# Substitutions in a minibinder against tRNA uridine(34) hydroxylase N-terminal domain-containing protein

The target is a bacterial tRNA uridine(34) hydroxylase N-terminal domain-containing protein.

Target sequence: MEKQYRVLLYYQYVPIEDPETFTAEHLAFCKELGLLGRILVSAEGLNGTVSGTIEQTDKYMQALKEDPRFASMPIKIDEADGHAFKKCTSVIGMN

Starting binder sequence: QKELTVLKGSPPLLFQGLVENIIEFNGYEVPAEQKSPREMTLKIDGDIELTVSMDKKDNPKFVLKSKKPVTAYLDFDNMDFRIEEN

Predicted starting complex, target first:
């Protein structure tokens, strides 16, 4: 049986001018796509590990490629039978 | 499986979360305890403890504790992690 999901791992150190707005908008976008996982954002960059279907992860990676900040960001990919993540493990520096 | 979370963090927390993400992606159970904004302890597969901390200049420090002699390999360029028993 073919694997139907991917797990993505990525990071990029790049200035993010308004990380609070970026965080809120990115959450809404990933939620709309149906992704699960954990993404951390700061003024100095981002990192994330997310899972989704082949279609969901294709759309996500294309969106990242369209942003000049992340167009060259390496993304490590693993294949899976279902979503790899059930509940967020939070590391918060929002004070 | 995780629910979806997108979080804003400080530079020290961004780095600590990257380490956690790399280790988890590479197949380890990594319950984490945030001791302070600049210190996180990861309990890898229940019996190996990795502490990630940051000094005032954001230089990272790693302390590995294990009852068995082990070597941990963390490769940021390839986003890879593994542990070997010696």
């Amino acid at each position: 049986m073919e694997k139907q999901y991917r797990v993505l791992l990525y990071y990029q150190y790049v200035p993010i001018e308004d990380p609070e707005t970026f965080t809120a908008e990115h959450l809404a976008f990933c939620k709309e796509l149906g992704l699960l996982g954990r993404i951390l954002v700061s003024a100095e960059g981002l990192n994330g590990t997310v899972s989704g279907t082949i279609e969901q992860t294709d759309k996500y990676m294309q969106a990242l490629k369209e942003d000049p900040r992340f167009a060259s960001m390496p993304i490590k990919i693993d294949e899976a039978d279902g979503h790899a993540f059930k509940k967020c493990t939070s590391v918060i520096g929002m004070n | 499986q995780k629910e979806l979370t997108v979080l804003k963090g400080s530079p020290p927390l961004l780095f600590q979360g990257l380490v956690e993400n790399i280790i988890e992606f590479n197949g380890y159970e990594v319950p984490a305890e945030q001791k302070s904004p600049r210190e996180m302890t990861l309990k890898i597969d229940g019996d190996i403890e990795l502490t990630v901390s940051m000094d005032k200049k954001d230089n990272p420090k790693f302390v590995l504790k294990s009852k068995k002699p082990v070597t941990a390999y963390l490769d940021f360029d390839n986003m890879d992690f593994r542990i070997e028993e010696n």

All structures here, and all verdicts on whether a change helps or hurts binding, are computed rather than measured.

## Design 1: L7R, N78K, D80E, N86Q

In the binder's first strand, L7 makes backbone hydrogen bonds with target I39 and V41 and rests against target I92. Binder N78 bonds through its backbone to target K76, which binder D80 only grazes. The binder's terminal N86 has no steady contact.

The predicted effect is positive, so all four substitutions carry forward into the best design so far. R7 and K78 keep the backbone bonds, and E80 forms a salt bridge with target K76, plausibly because glutamate reaches farther than aspartate. Salt bridges also appear from binder K8 to target E20 and from binder E24 to target R38, the latter replacing one from binder E20. No single substitution can take the credit.

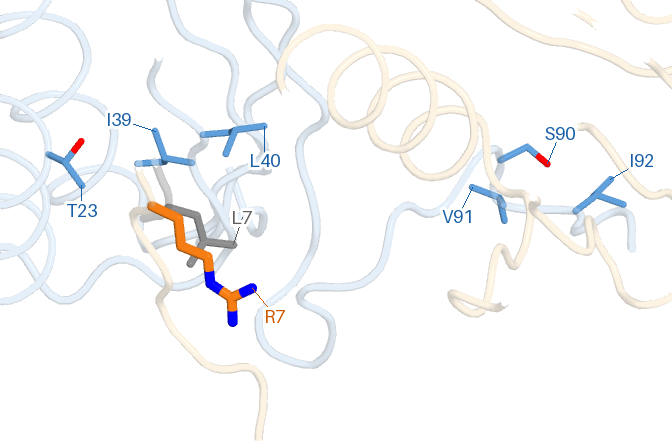
L7R near target I39, L40 and I92, with the old side chain gray, the new one orange and target residues blue. Here and below, any dashes link polar atoms that lie close in one sampled model; the text follows the consensus of the predictions, so the two can differ.

## Design 2: E24Y, M79V

E24, in the binder's first helix, pairs with target R38. M79, in its seventh strand, lies against target L9, Y11, P74 and K76.

The pair is predicted to be very damaging and is discarded. No reliable complex emerges, so the explanation is inference: tyrosine gives up the charge, and valine may be too short to replace methionine.

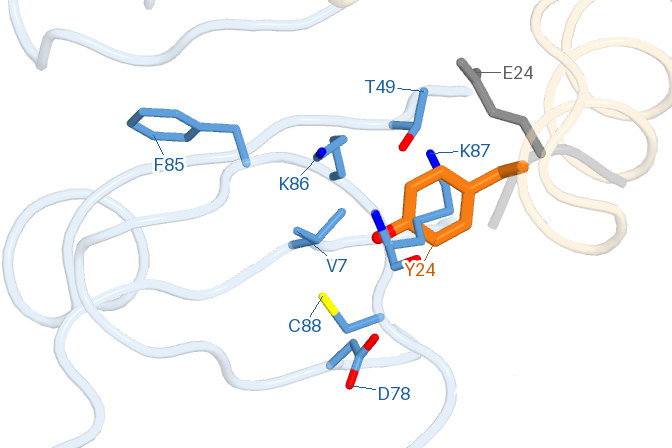
E24Y overlaid on the earlier pose, with target T49, D78 and F85.

## Design 3: G9W, L14I

Loop residue G9 makes a backbone bond with target V41, while helical L14 nestles among target Y13, L40, G45 and L46.

The predicted effect is strongly negative, with no dependable binding geometry, and neither is kept. Tryptophan may crowd the loop, or β-branched isoleucine may fit the leucine site poorly.

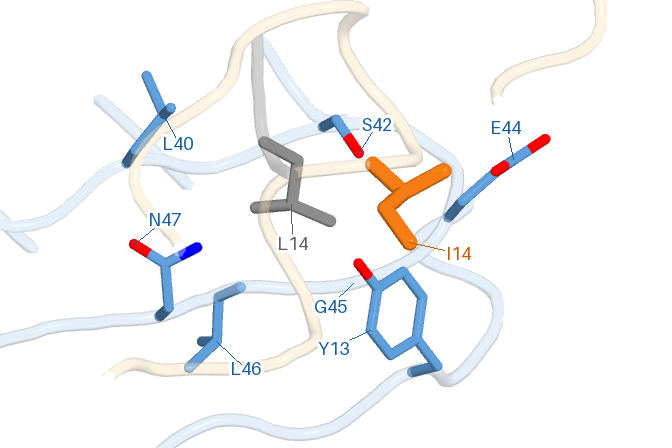
L14I on the earlier pose, among target Y13, L40, G45 and L46.

## Design 4: K8L, F15L, N21D, E80L

K8 and E80 form salt bridges with target E20 and K76, respectively. In the helix, F15 brushes target Y13, and N21 hydrogen-bonds to target R38 and N47.

This set is predicted to be highly damaging and is dropped. The binder's placement is uncertain, but leucines cannot form salt bridges, and aspartate lacks asparagine's side-chain hydrogen-bond donor.

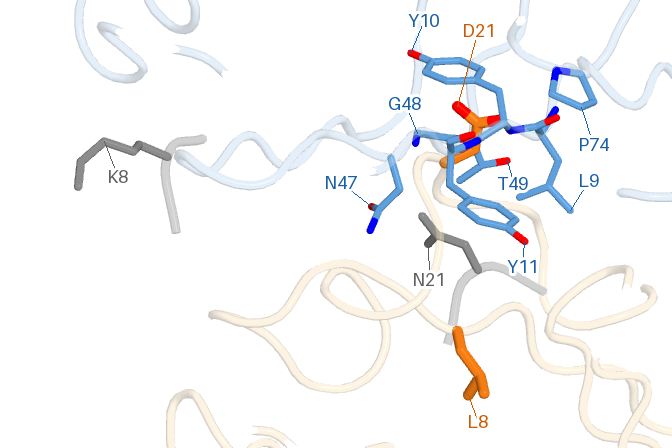
N21D and K8L on the earlier pose, with target Y11, N47 and T49.

## Design 5: V6I, D77P

V6 points from the first strand toward target T23, H26, L27 and I39. Loop residue D77 hardly reaches target Y11.

A large negative effect is predicted, without a trustworthy pose, so both are set aside. The valine site may lack room for another carbon, or proline may distort the loop.

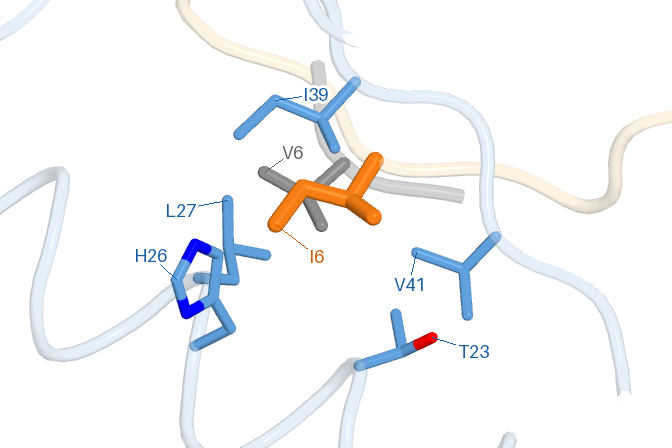
V6I beside target T23, H26, L27 and I39.

## Design 6: L4A, E24R

L4, on the first strand, covers target L27, C30, K31 and L36, and E24 pairs with target R38.

The substitutions are predicted to be severely damaging and are not retained. The binder shifts, A4 merely skims target G37, and R24 finds no steady partner. Lost hydrophobic packing and charge reversal could both contribute, even though binder E20 takes over the bridge to target R38.

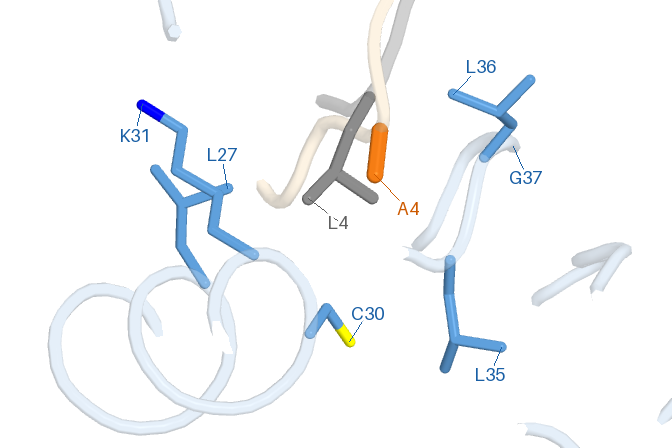
L4A with target L27, C30, K31 and L36.

## Design 7: V6D, E20K, F25Y, F76H

V6 sits against target T23, H26, L27 and I39. On the helix, E20 grazes target R38, and F25 contacts target V7, L9, K76 and D78. Loop residue F76 makes a backbone bond to target Y11.

The predicted effect is sharply negative, and the design, which has no reliable pose, is dropped. Aspartate would put charge in a largely nonpolar site, and lysine may repel target R38.

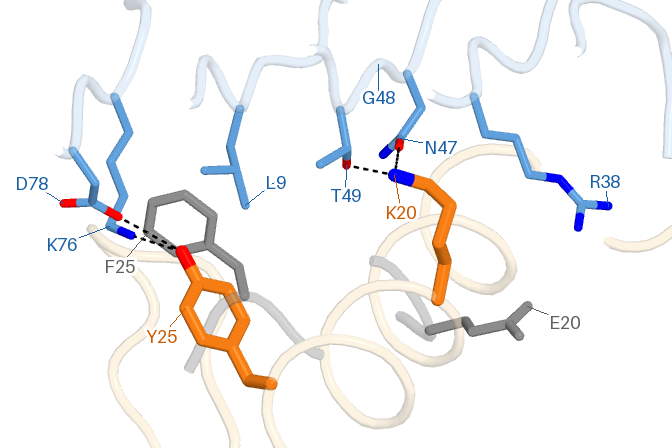
F25Y and E20K near target L9, R38, K76 and D78.

## Design 8: F76V, E80Q

The backbone of F76 bonds to target Y11, and E80 pairs with target K76.

These are predicted to be very damaging, so neither stays. No convincing complex is available to explain why. Glutamine cannot keep the salt bridge, and the phenylalanine ring may support the binder's own fold.

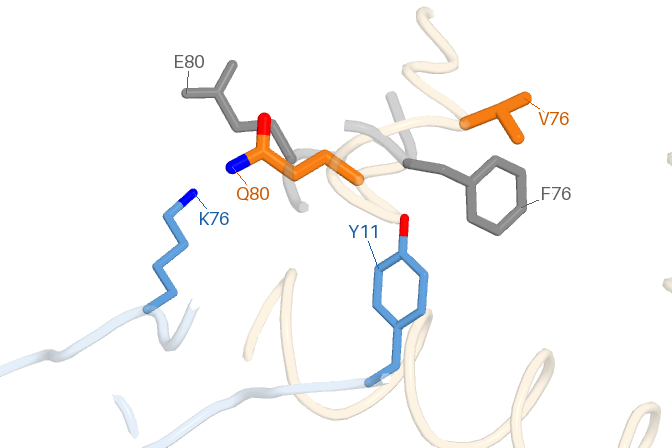
E80Q and F76V on the earlier pose, with target Y11 and K76.

## Design 9: E3R, F15Y, N21M, N26L

E3, just before the first strand, makes a backbone bond with target G37. N21 hydrogen-bonds to target R38 and N47, while F15 and N26 lightly touch target Y13 and K76, respectively.

With a strongly negative predicted effect and an unresolved pose, the set is discarded. One plausible cause is that methionine cannot reproduce the amide's hydrogen bonds.

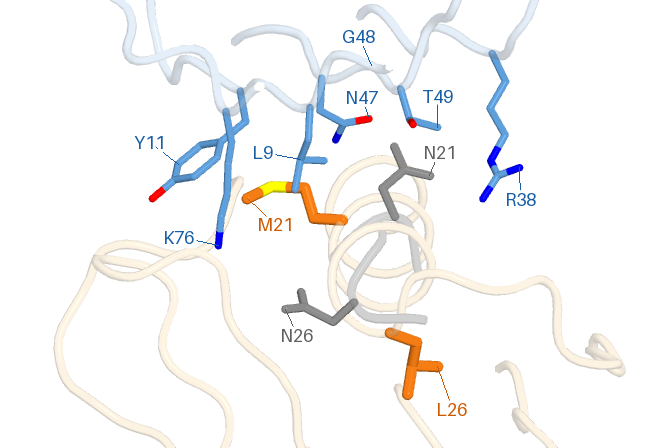
N21M and N26L on the earlier pose, near target R38, N47 and K76.

## Design 10: D45L, M79S

Loop residue D45 has no lasting target contact, whereas M79 spans target L9, Y11, P74 and K76.

The pair is predicted to be highly damaging and is left behind. The pose is unreliable, but small, polar serine probably leaves methionine's patch uncovered.

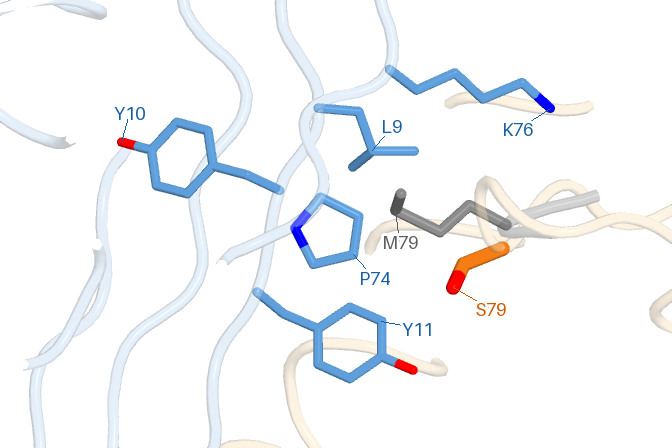
M79S on the earlier pose, with target L9, Y11, P74 and K76.

## Design 11: K2L, T5I, E20Q, F25Y

Binder K2 and E20 graze target L36 and R38, respectively. T5 makes strand backbone bonds with target G37 and I39, and F25 rests on target V7, L9, K76 and D78.

The predicted effect is strongly negative, and nothing is kept. In a shifted pose, L2 takes over much of binder L4's site and I5 pairs with target I39 and V41, suggesting that the strand slips by two residues. Q20 stays marginal, while Y25 gains hydrogen bonds to target D78. The new contacts apparently cannot offset the displacement.

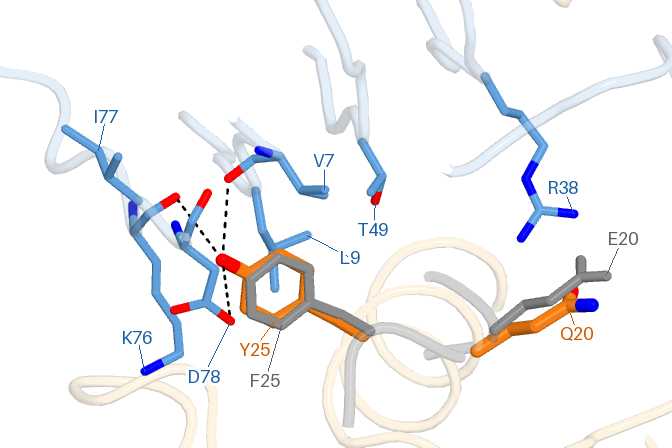
F25Y and E20Q with target R38, T49 and D78.

## Design 12: L4I, L18T, I22L, F25A

L4 covers target L27, C30, K31 and L36. Along the helix, L18 meets target Y11 and N47, I22 brushes target L9, and F25 lies across target V7, L9, K76 and D78.

This combination is predicted to be damaging and is not adopted. I4 loses target L27 but reaches target L35 and G37, T18 adds a hydrogen bond to target N47, and L22 meets target Y11. A25 scarcely contacts anything, and binder residues 78 to 80 lose their polar links to target K76. Those losses probably outweigh the gains.

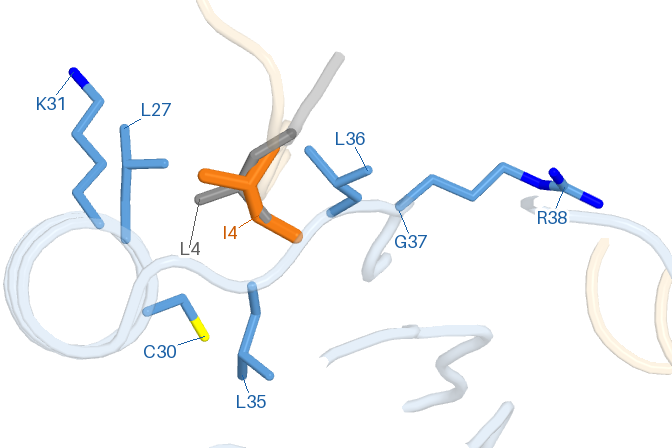
L4I among target L27, C30, K31 and L36.

## Design 13: K8V, L13E, N21Q, E24R

K8 contacts target P19 and E20, and helical L13 skims target L40. N21 bonds to target R38 and N47, and E24 also engages that arginine.

The predicted effect is large and negative, so all four are dropped. V8 loses contact and Q21 loses the hydrogen bonds, although E13 reaches target K86 and R24 meets target L9, Y11 and N47. Two salt bridges are gone, and glutamine may be too long to position its amide as asparagine does.

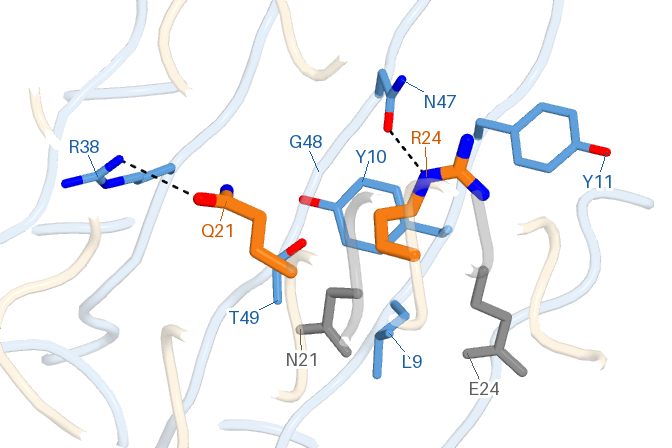
N21Q and E24R near target Y11, R38 and N47, with the old binder overlaid on the new pose.

## Design 14: L18F, F25W

L18 lies against target Y11 and N47, and F25 against target V7, L9, K76 and D78.

Enlarging both is predicted to be very damaging, and neither is retained. F18 keeps the same partners and W25 adds target L8 and I77, but M79's backbone bond and E80's salt bridge to target K76 disappear. The extra bulk may disturb these neighboring interactions.

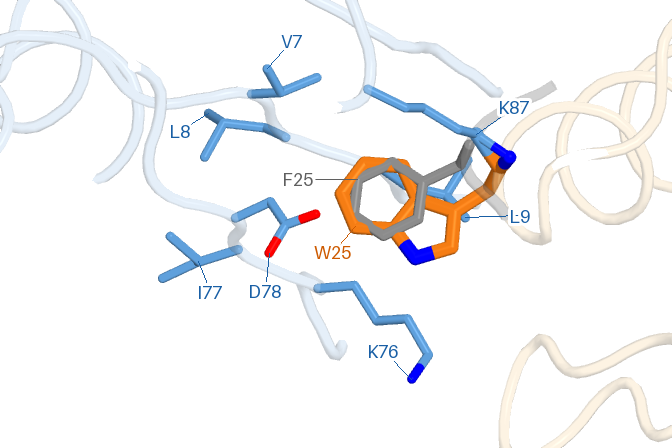
F25W with target V7, L8, L9, K76 and I77.

## Design 15: R7I, S10H, E24Q, D45N

R7 pairs through its backbone with target I39 and V41, and E24 bridges to target R38. Of the loop residues, S10 grazes target S42 and D45 has no steady partner.

A strongly negative effect is predicted, and the set is discarded. I7 keeps the backbone bonds and adds packing with target R38, L40 and V91, but the binder moves. Q24 meets target F85, leaving target R38 to binder E20, while H10 and N45 make no stable contact. Losing the charge at position 24 may contribute.

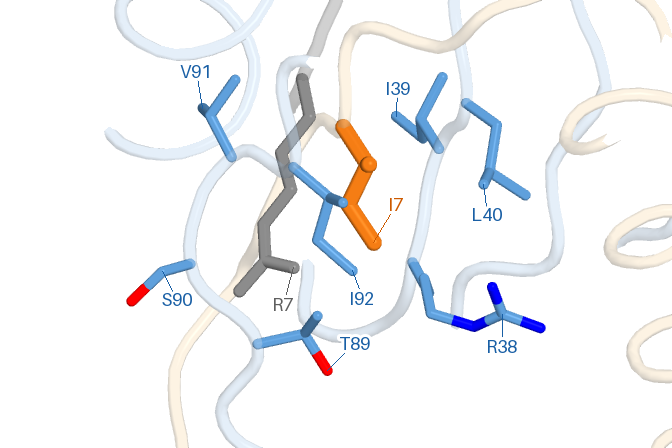
R7I beside target R38, L40 and V91.

## Design 16: E20D, M79Y

Binder E20 lightly touches target R38, while M79 fits against target L9, Y11, P74 and K76.

The pair is predicted to be severely damaging, yields no credible pose and is dropped. A rigid ring may fail to fit where flexible methionine does, though E20D could share the blame.

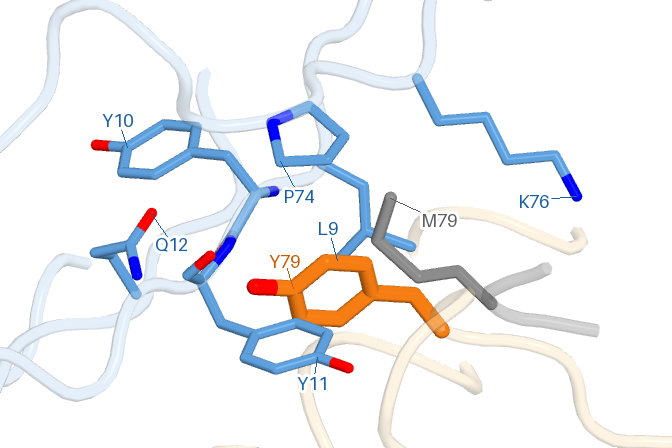
M79Y on the earlier pose, with target L9, Y11, P74 and K76.

## Design 17: G9V, P11K

G9, in the loop after the first strand, bonds to the backbone of target V41. P11, early in the helix, touches target E44.

The pair is predicted to be advantageous, and both are kept. V9 preserves the backbone bond and adds packing against target L40. K11 still touches target E44, without a modelled salt bridge. Elsewhere, binder E20 regains its bridge to target R38, and binder N21 loses contact with target T49. Added hydrophobic contact and complementary charge are plausible reasons, but their effects cannot be separated.

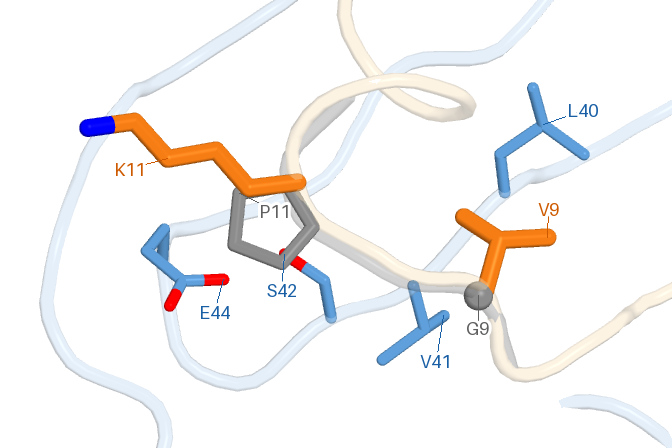
G9V and P11K with target L40, V41, S42 and E44.

## What this target wants from a binder

The best design overall carries L7R, G9V, P11K, N78K, D80E and N86Q, and their combined predicted effect relative to the start is strongly positive.

Its sequence: QKELTVRKVSKPLLFQGLVENIIEFNGYEVPAEQKSPREMTLKIDGDIELTVSMDKKDNPKFVLKSKKPVTAYLDFDKMEFRIEEQ

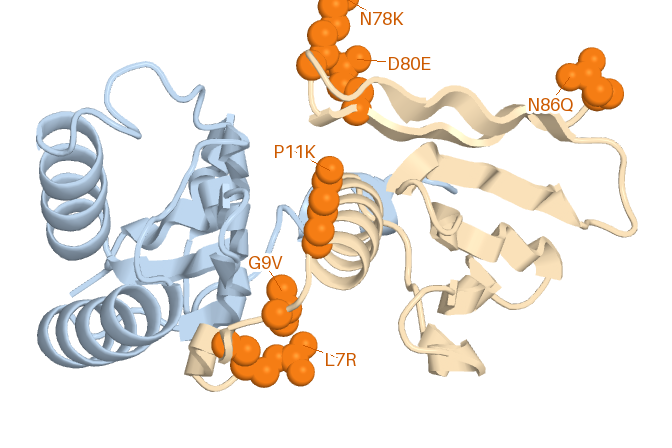
The whole complex, with the target pale blue, the binder pale orange and side chains that differ from the start as orange spheres.

Because every design changes several residues, preferences at single positions are inferences. The predictions favor a binder strand paired in register with target G37, I39 and V41. Along it, they favor leucine at 4 and valine at 6 against the target helix, lysine at 8 facing target E20, and a modest hydrophobic residue at 9 beside target L40.

On the binder helix, they favor leucines at 14 and 18, asparagine at 21 bonding to target R38 and N47, and phenylalanine at 25 over target V7 and L9. Glutamates at 20 and 24 offer target R38 an acidic partner. Farther along, flexible methionine at 79 suits the patch around target Y11 and P74, with glutamate at 80 reaching target K76.

The predictions argue against shrinking or enlarging the hydrophobic anchors, burying charge at position 6, replacing binder N21 or removing salt bridges. They also disfavor extra contacts that come with a shifted pose or the loss of polar links to target K76.